Q: The target is dTDP-4-dehydrorhamnose 3,5-epimerase.

Target sequence: MAQVLSMNEYDEMDRPRIQTLPGFYGDSLIEGVLIKSLDVFSDERGYLMEIMRFNDEPMNAGEIKQAIASYSHPGMVKGWHLHSVQEDHLVCVTGMIKLVLYDYREDSPTYGVLNEIFMGERNPRAVFIPPGIFHGTKNIGSGISLVIGMPSVYYDPDNVDERRLSPTDNDIIPYDWECRLE

Starting minibinder: MRYDRDDVDFDVFELDDRNIIIFFMPDGRLFIGVRKRREDDDDRDDRERRREIFDEFEDRFFDR

Co-folded model of the target and the binder:
Amino acid sequence: MAQVLSMNEYDEMDRPRIQTLPGFYGDSLIEGVLIKSLDVFSDERGYLMEIMRFNDEPMNAGEIKQAIASYSHPGMVKGWHLHSVQEDHLVCVTGMIKLVLYDYREDSPTYGVLNEIFMGERNPRAVFIPPGIFHGTKNIGSGISLVIGMPSVYYDPDNVDERRLSPTDNDIIPYDWECRLE
Amino acid sequence: MRYDRDDVDFDVFELDDRNIIIFFMPDGRLFIGVRKRREDDDDRDDRERRREIFDEFEDRFFDR
């Protein structure tokens, strides 16, 4: 049943040059980024999702000091954010988002690589983001999206470990958040 | 995986017609529960609502 495309058919198709991971697009996975598919336990009452387990190698690579719930309206972009020390674990627990990463670590074998990760109710996954990687999210669904962020440091308003770039007007990250076919 | 019920911390958020619950388990697991918001939630004592929410999800913590 499954058909393997020939090299000629593959060359004629406008397909992303990516790994075979569903809902992931990029030339390669950014070094140190981890992606884990999550189980969802559903019944007529709702659903339950285990979003983090501290003994879950390799997803337990960082510490979690906080859990932050962040919701977004359809089409809204949050980013770009960069941390020099903070590690992040992210899960989209309702709705759908596009998480976009850009490796800004000059000594990384994946410096300058961009990853697009689609996640949420229809593709439940946790993503671990090492320091030095710009990241942002876009709500790509028709309703509210809810992202649980689990940073490795406590938020300190007197010493904020966060660099920001405009998603629409910056000269560092070559990415257009409005990547629509029309 | 045994735990003292009093050691489970959780927060409840409302989003549209849903309750979103984050559970901090004493064994280091974090769970998200999502349920439809009940019509009588606004009329209920907060402690009573929280007990009901915990009871609703508790049986599933032991299945995995």

A: All structures and binding changes here come from a model's predictions, not from measurements.

Q: What does D16R+R60L do to the binder?

A: Asp16 grazes target Ile144, while Arg60, on the binder's helix, forms a salt bridge with target Asp43 near the like-charged Arg45. The mutant scores below the starting design. It has no reliable pose, so the loss of that bridge is only a possible cause.

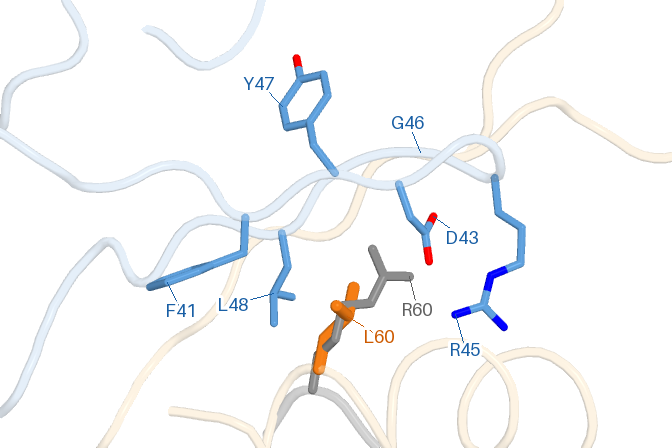
R60L near target Asp43 and Arg45, with the old side chain gray, the new one orange and target residues blue. In every panel, a dashed line is a polar contact in that particular model; the text follows the consensus of the predictions, so the two can differ.

Q: What about V34W?

A: Val34 pairs its backbone with target Tyr47 and packs against it. The swap comes out behind in the prediction. The model cannot place this binder confidently; perhaps tryptophan is too bulky for closely paired strands.

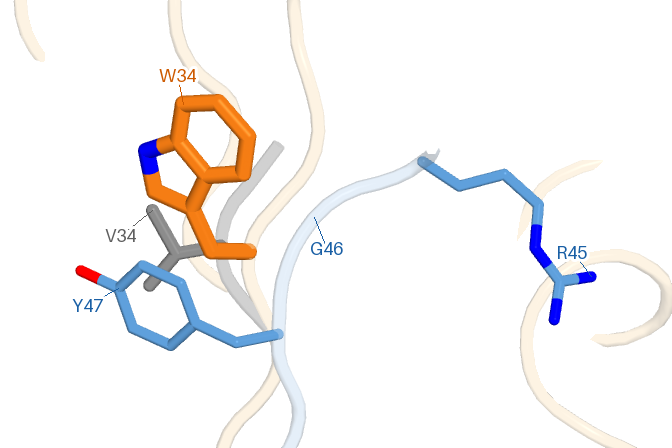
V34W beside target Arg45, Gly46 and Tyr47.

Q: How does D16G+F57Y fare?

A: Asp16 lightly touches target Ile144, and Phe57 rests on target Leu48. The modelled interaction gets weaker, with no dependable pose. A floppier loop or a hydroxyl beside the nonpolar leucine could be responsible.

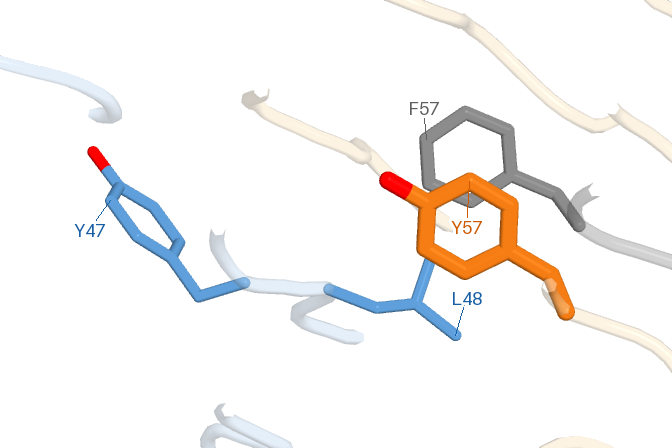
F57Y near target Tyr47 and Leu48.

Q: And F13I+R60N?

A: Phe13 has no steady target contact, whereas Arg60 bridges to target Asp43. This is a poorer predicted binder, so the starting design remains the incumbent. Its placement is uncertain. Neutral asparagine cannot form a salt bridge, but either swap may matter.

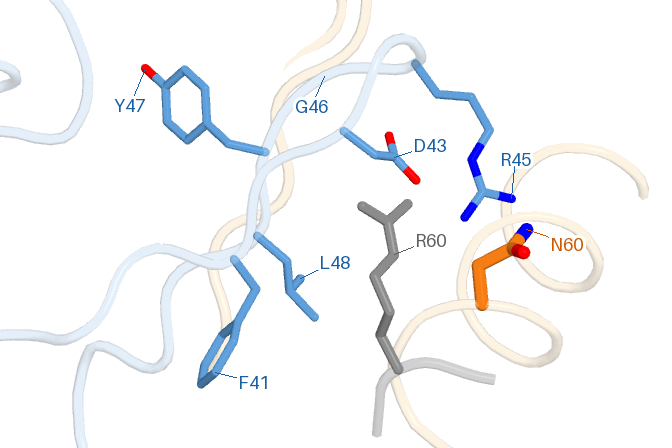
R60N laid onto the earlier design's pose, near target Asp43 and Arg45.

Q: What happens with L30I+F61W?

A: Leu30 packs against target Ile51 and Met52 and hydrogen-bonds to their backbone; Phe61 touches target Leu48. The mutant comes out ahead in the prediction and becomes the incumbent. Ile30 keeps the same contacts, while Trp61 spreads across target Phe41, Ser42, Asp43, Tyr47 and Leu48. Binder Phe62 now reaches that leucine too. The larger ring plausibly covers this patch better, though neither swap is tested alone.

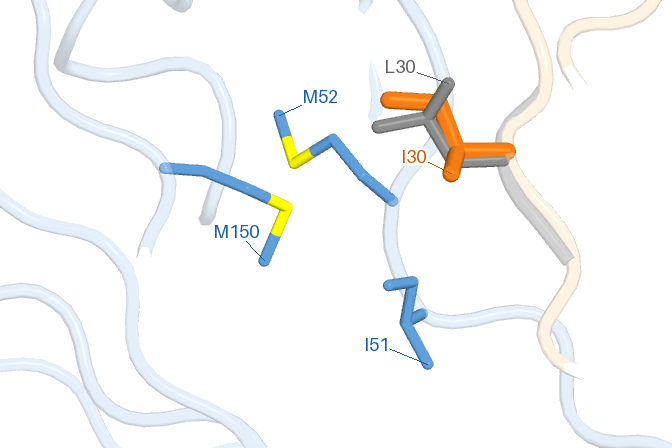
L30I with target Ile51, Met52 and Met150.

Q: What comes of I32V+K36A?

A: Ile32 packs against target Ile51 and Val93 and pairs its backbone with target Met49; Lys36 pairs likewise with target Arg45. The modelled interaction gets stronger, and both swaps carry forward. Val32 and Ala36 retain those contacts, which leaves the gain unexplained.

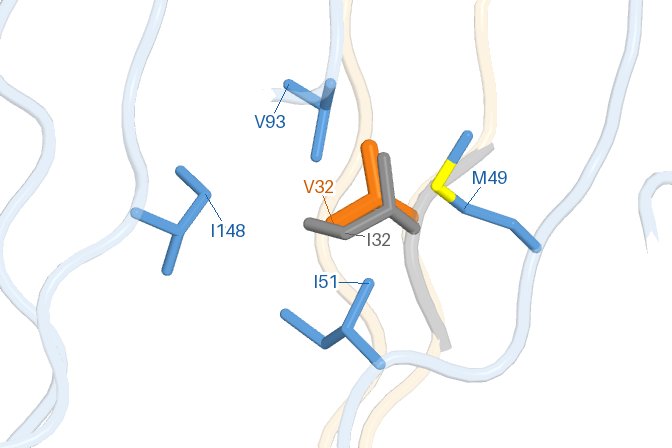
I32V among target Met49, Ile51, Val93 and Ile148.

Q: How about D16P+I22K?

A: Asp16 now rests on target Ile144, and Ile22 brushes target Ile148. The mutant scores far below the incumbent and has no trustworthy pose. Lysine may bring a charge into nonpolar surroundings, and proline may distort the binder's loop.

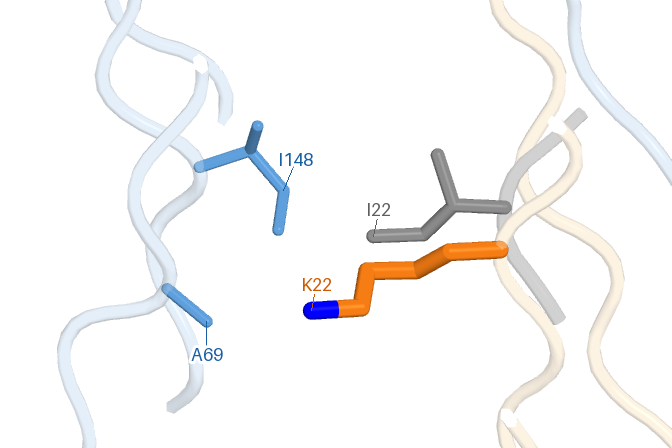
I22K near target Ala69 and Ile148.

Q: What does V32I+W61F give?

A: Val32 lies against target Ile51 and Val93, and Trp61 covers the target patch around Phe41 and Leu48. Restoring the original residues makes a poorer predicted binder. Ile32 adds target Ile148, but Phe61 reaches only target Leu48. Binder Phe62 loses that leucine, and binder Arg60 loses a salt bridge to target Glu44. The helix's losses probably outweigh the strand's added contact.

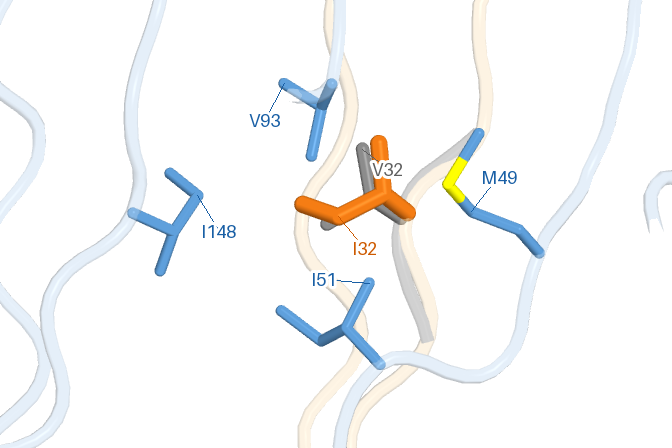
V32I among target Met49, Ile51, Val93 and Ile148.

Q: And R18N+V34T?

A: Arg18 forms a salt bridge with target Glu121 and a hydrogen bond with target Tyr47; Val34 packs against that tyrosine and target Thr94. The modelled interaction gets much weaker, and no clear pose emerges. Asparagine gives up charge and reach, while threonine makes a packing side chain more polar. Either could be costly.

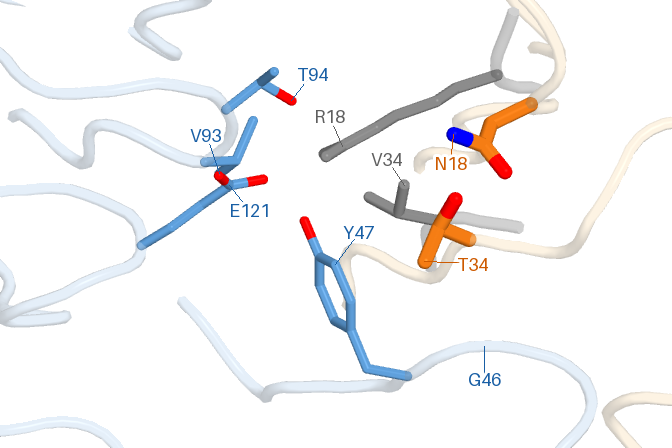
V34T and R18N with target Tyr47, Thr94 and Glu121.

Q: Where does I20L+R29Y land?

A: Ile20 contacts target Leu146, and Arg29 lies against target Glu50 and the like-charged Arg53. This mutant comes out far behind in the prediction. With no reliable placement, the cause is speculative: leucine's different branching may fit poorly, or target Glu50 may favor a positive neighbor.

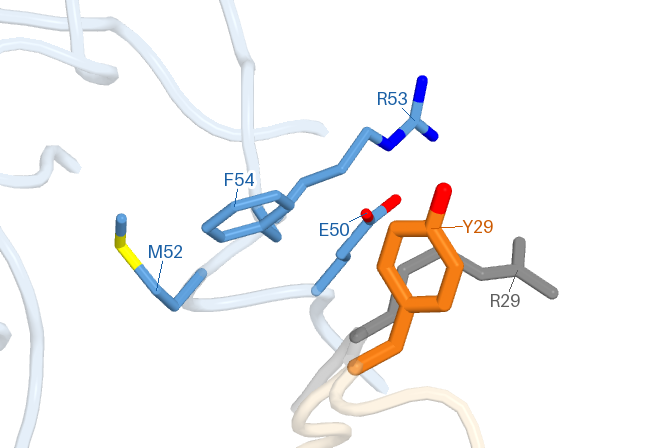
R29Y laid onto the earlier design's pose, near target Glu50 and Arg53.

Q: What about F23M?

A: Phe23, on the binder's second strand, packs against target Leu48. The mutant scores above the incumbent and replaces it. Met23 only skims that leucine, so added contact there does not explain the gain. A flexible side chain might let neighboring residues settle better.

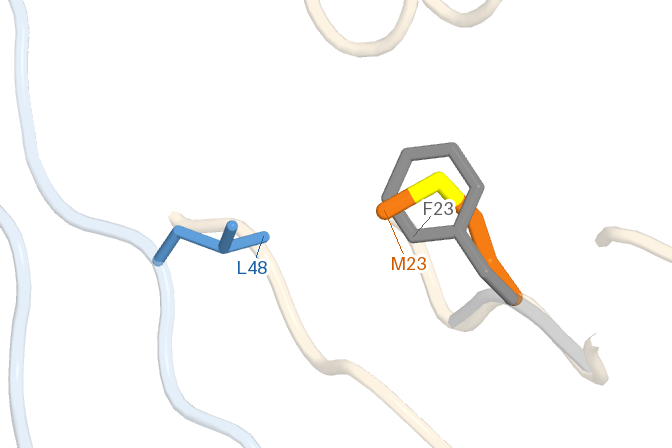
F23M near target Leu48, with the old binder laid onto the new pose.

Q: How does R2K+L15T compare?

A: Arg2 has no lasting target contact, while Leu15 touches target Tyr71, Ile144 and Leu146. The prediction is about level, and the incumbent stays. Lys2 also lacks a partner, Thr15 keeps target Tyr71 and Ile144, and binder Phe13 shifts from target Leu146 to Ala69. A smaller neutral residue seems tolerable at position 15.

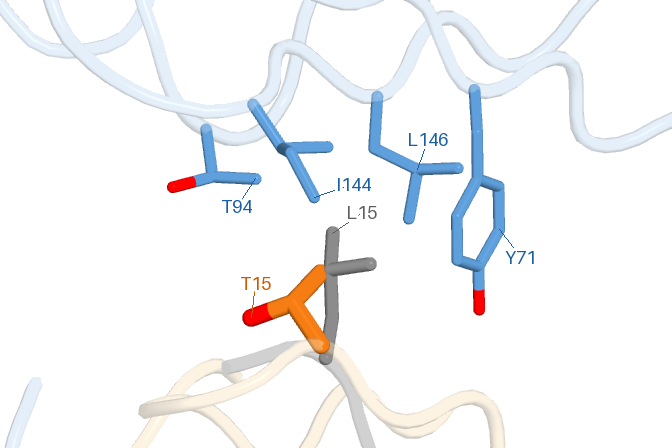
L15T beside target Tyr71, Ile144 and Leu146.

Q: What happens with Y3S+W61M?

A: Tyr3 makes no steady target contact. Trp61 packs against target Phe41, Ser42, Asp43 and Leu48, with a backbone hydrogen bond to target Met7. The mutant is a poorer predicted binder. Ser3 gains no partner, Met61 keeps only target Leu48, and binder Glu56 loses its salt bridge to target Arg45. Methionine probably cannot replace the broad ring, although Y3S may contribute.

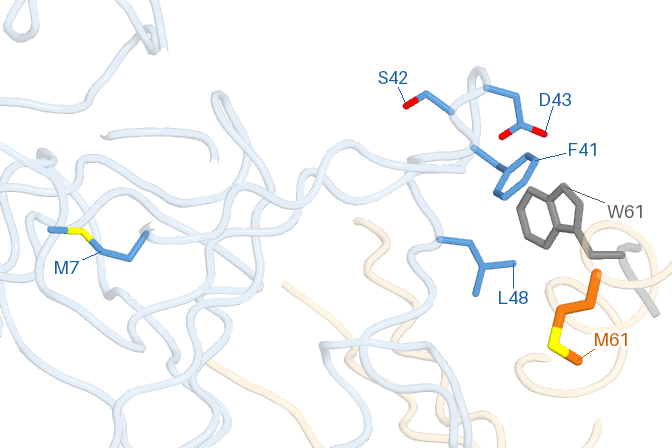
W61M with target Met7, Phe41, Asp43 and Leu48.

Q: And L15D+F31Y?

A: Leu15 sits on target Tyr71, Ile144 and Leu146, and Phe31 on target Met7, Leu48 and Glu50. Together the swaps score below the incumbent. Asp15 merely grazes target Ile144, while Tyr31 hydrogen-bonds to target Glu50 but loses Met7. A charge on a nonpolar patch may cost more than the new bond repays.

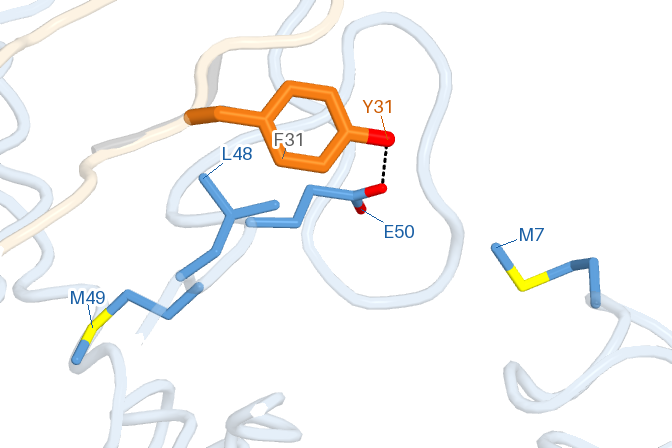
F31Y near target Met7, Leu48 and Glu50.

Q: What does R2K+E58F do?

A: Neither Arg2 in a loop nor Glu58 on the helix touches the target consistently. The modelled interaction gets stronger, so both swaps are kept. The new residues lack steady contacts too, but elsewhere binder Arg29 gains a salt bridge with target Glu50 and binder Ile20 reaches target Thr94, while binder Trp61 loses target Asp43. The effect is presumably indirect and cannot be assigned to either swap.

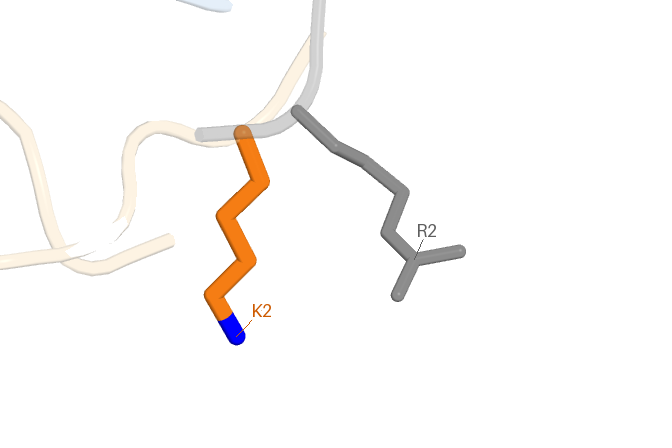
R2K, with no target residue close enough to be drawn.

Q: How does E56R fare?

A: Glu56 packs against target Arg45 and forms a salt bridge with it. Reversing the charge comes out behind in the prediction. Arg56 has no stable target contact, and binder Arg35 also ends up near target Arg45. Losing the attraction between opposite charges is the likely cause.

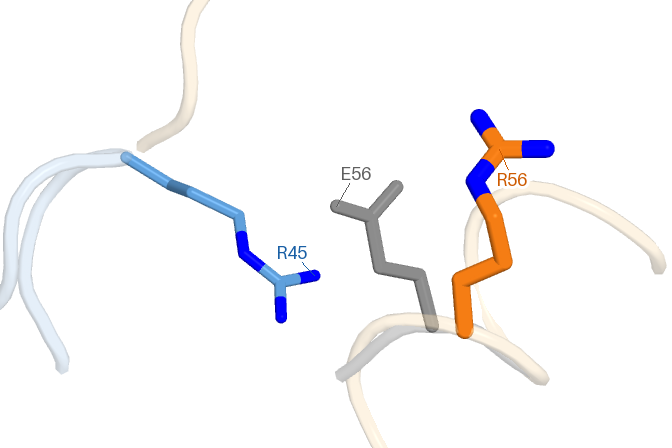
E56R with target Arg45.

Q: What about L15I+W61Q?

A: Leu15 contacts target Tyr71, Ile144 and Leu146; Trp61 covers target Phe41, Ser42 and Leu48 and bonds to the backbone of target Met7. The mutant scores below the incumbent. Ile15 preserves its partners, but Gln61 retains only target Leu48, and binder Glu56 loses its salt bridge. That points toward the missing tryptophan without isolating it.

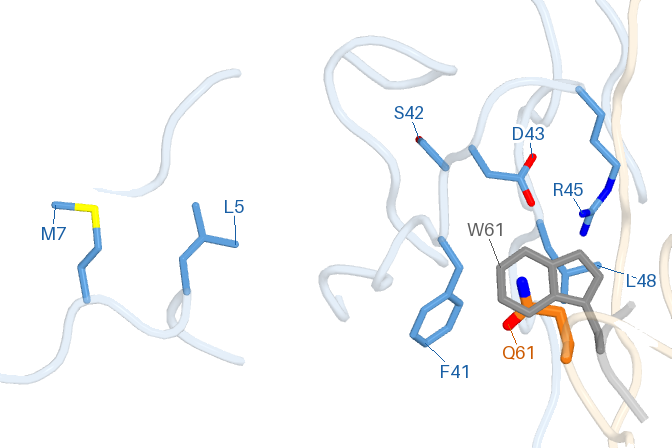
W61Q near target Met7, Phe41, Ser42 and Leu48.

Q: Which design is best overall?

A: The incumbent carrying R2K+F23M+L30I+I32V+K36A+E58F+F61W, a far better predicted binder than the start, with a confidently modelled interface.

Final sequence: MKYDRDDVDFDVFELDDRNIIIMFMPDGRIFVGVRARREDDDDRDDRERRREIFDEFFDRWFDR

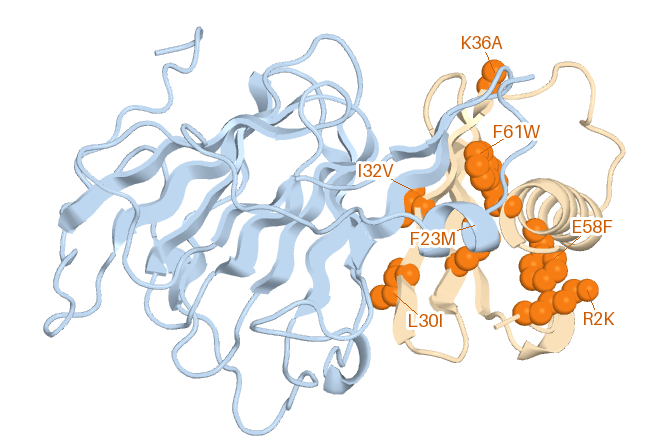
The whole final complex, with the target pale blue, the binder pale orange and side chains that differ from the start as orange spheres.

Q: What does this target want from a binder?

A: The predictions favor a strand whose backbone, at binder positions 30, 32 and 34, pairs with target Met52, Ile51, Met49 and Tyr47. Compact, branched, nonpolar side chains suit those positions, with binder Phe31 lying against target Leu48. On neighboring strands, binder Leu15 and Ile20 cover the target's surface around Tyr71, Ile144 and Leu146.

On the helix, they favor tryptophan at 61, spanning target Phe41, Ser42 and Leu48. Phenylalanine, methionine and glutamine all cover less and appear in poorer predicted binders, though always alongside another swap. Around this core, the best design matches charges: binder Arg18 with target Glu121, binder Arg29 with target Asp11 and Glu50, binder Glu56 with target Arg45, and binder Arg60 with target Asp43.

Single swaps favor methionine over phenylalanine at binder position 23, and argue against tryptophan at 34 and arginine at 56. Paired swaps suggest, less firmly, keeping the interface arginines and avoiding charged side chains at binder positions 15 and 22.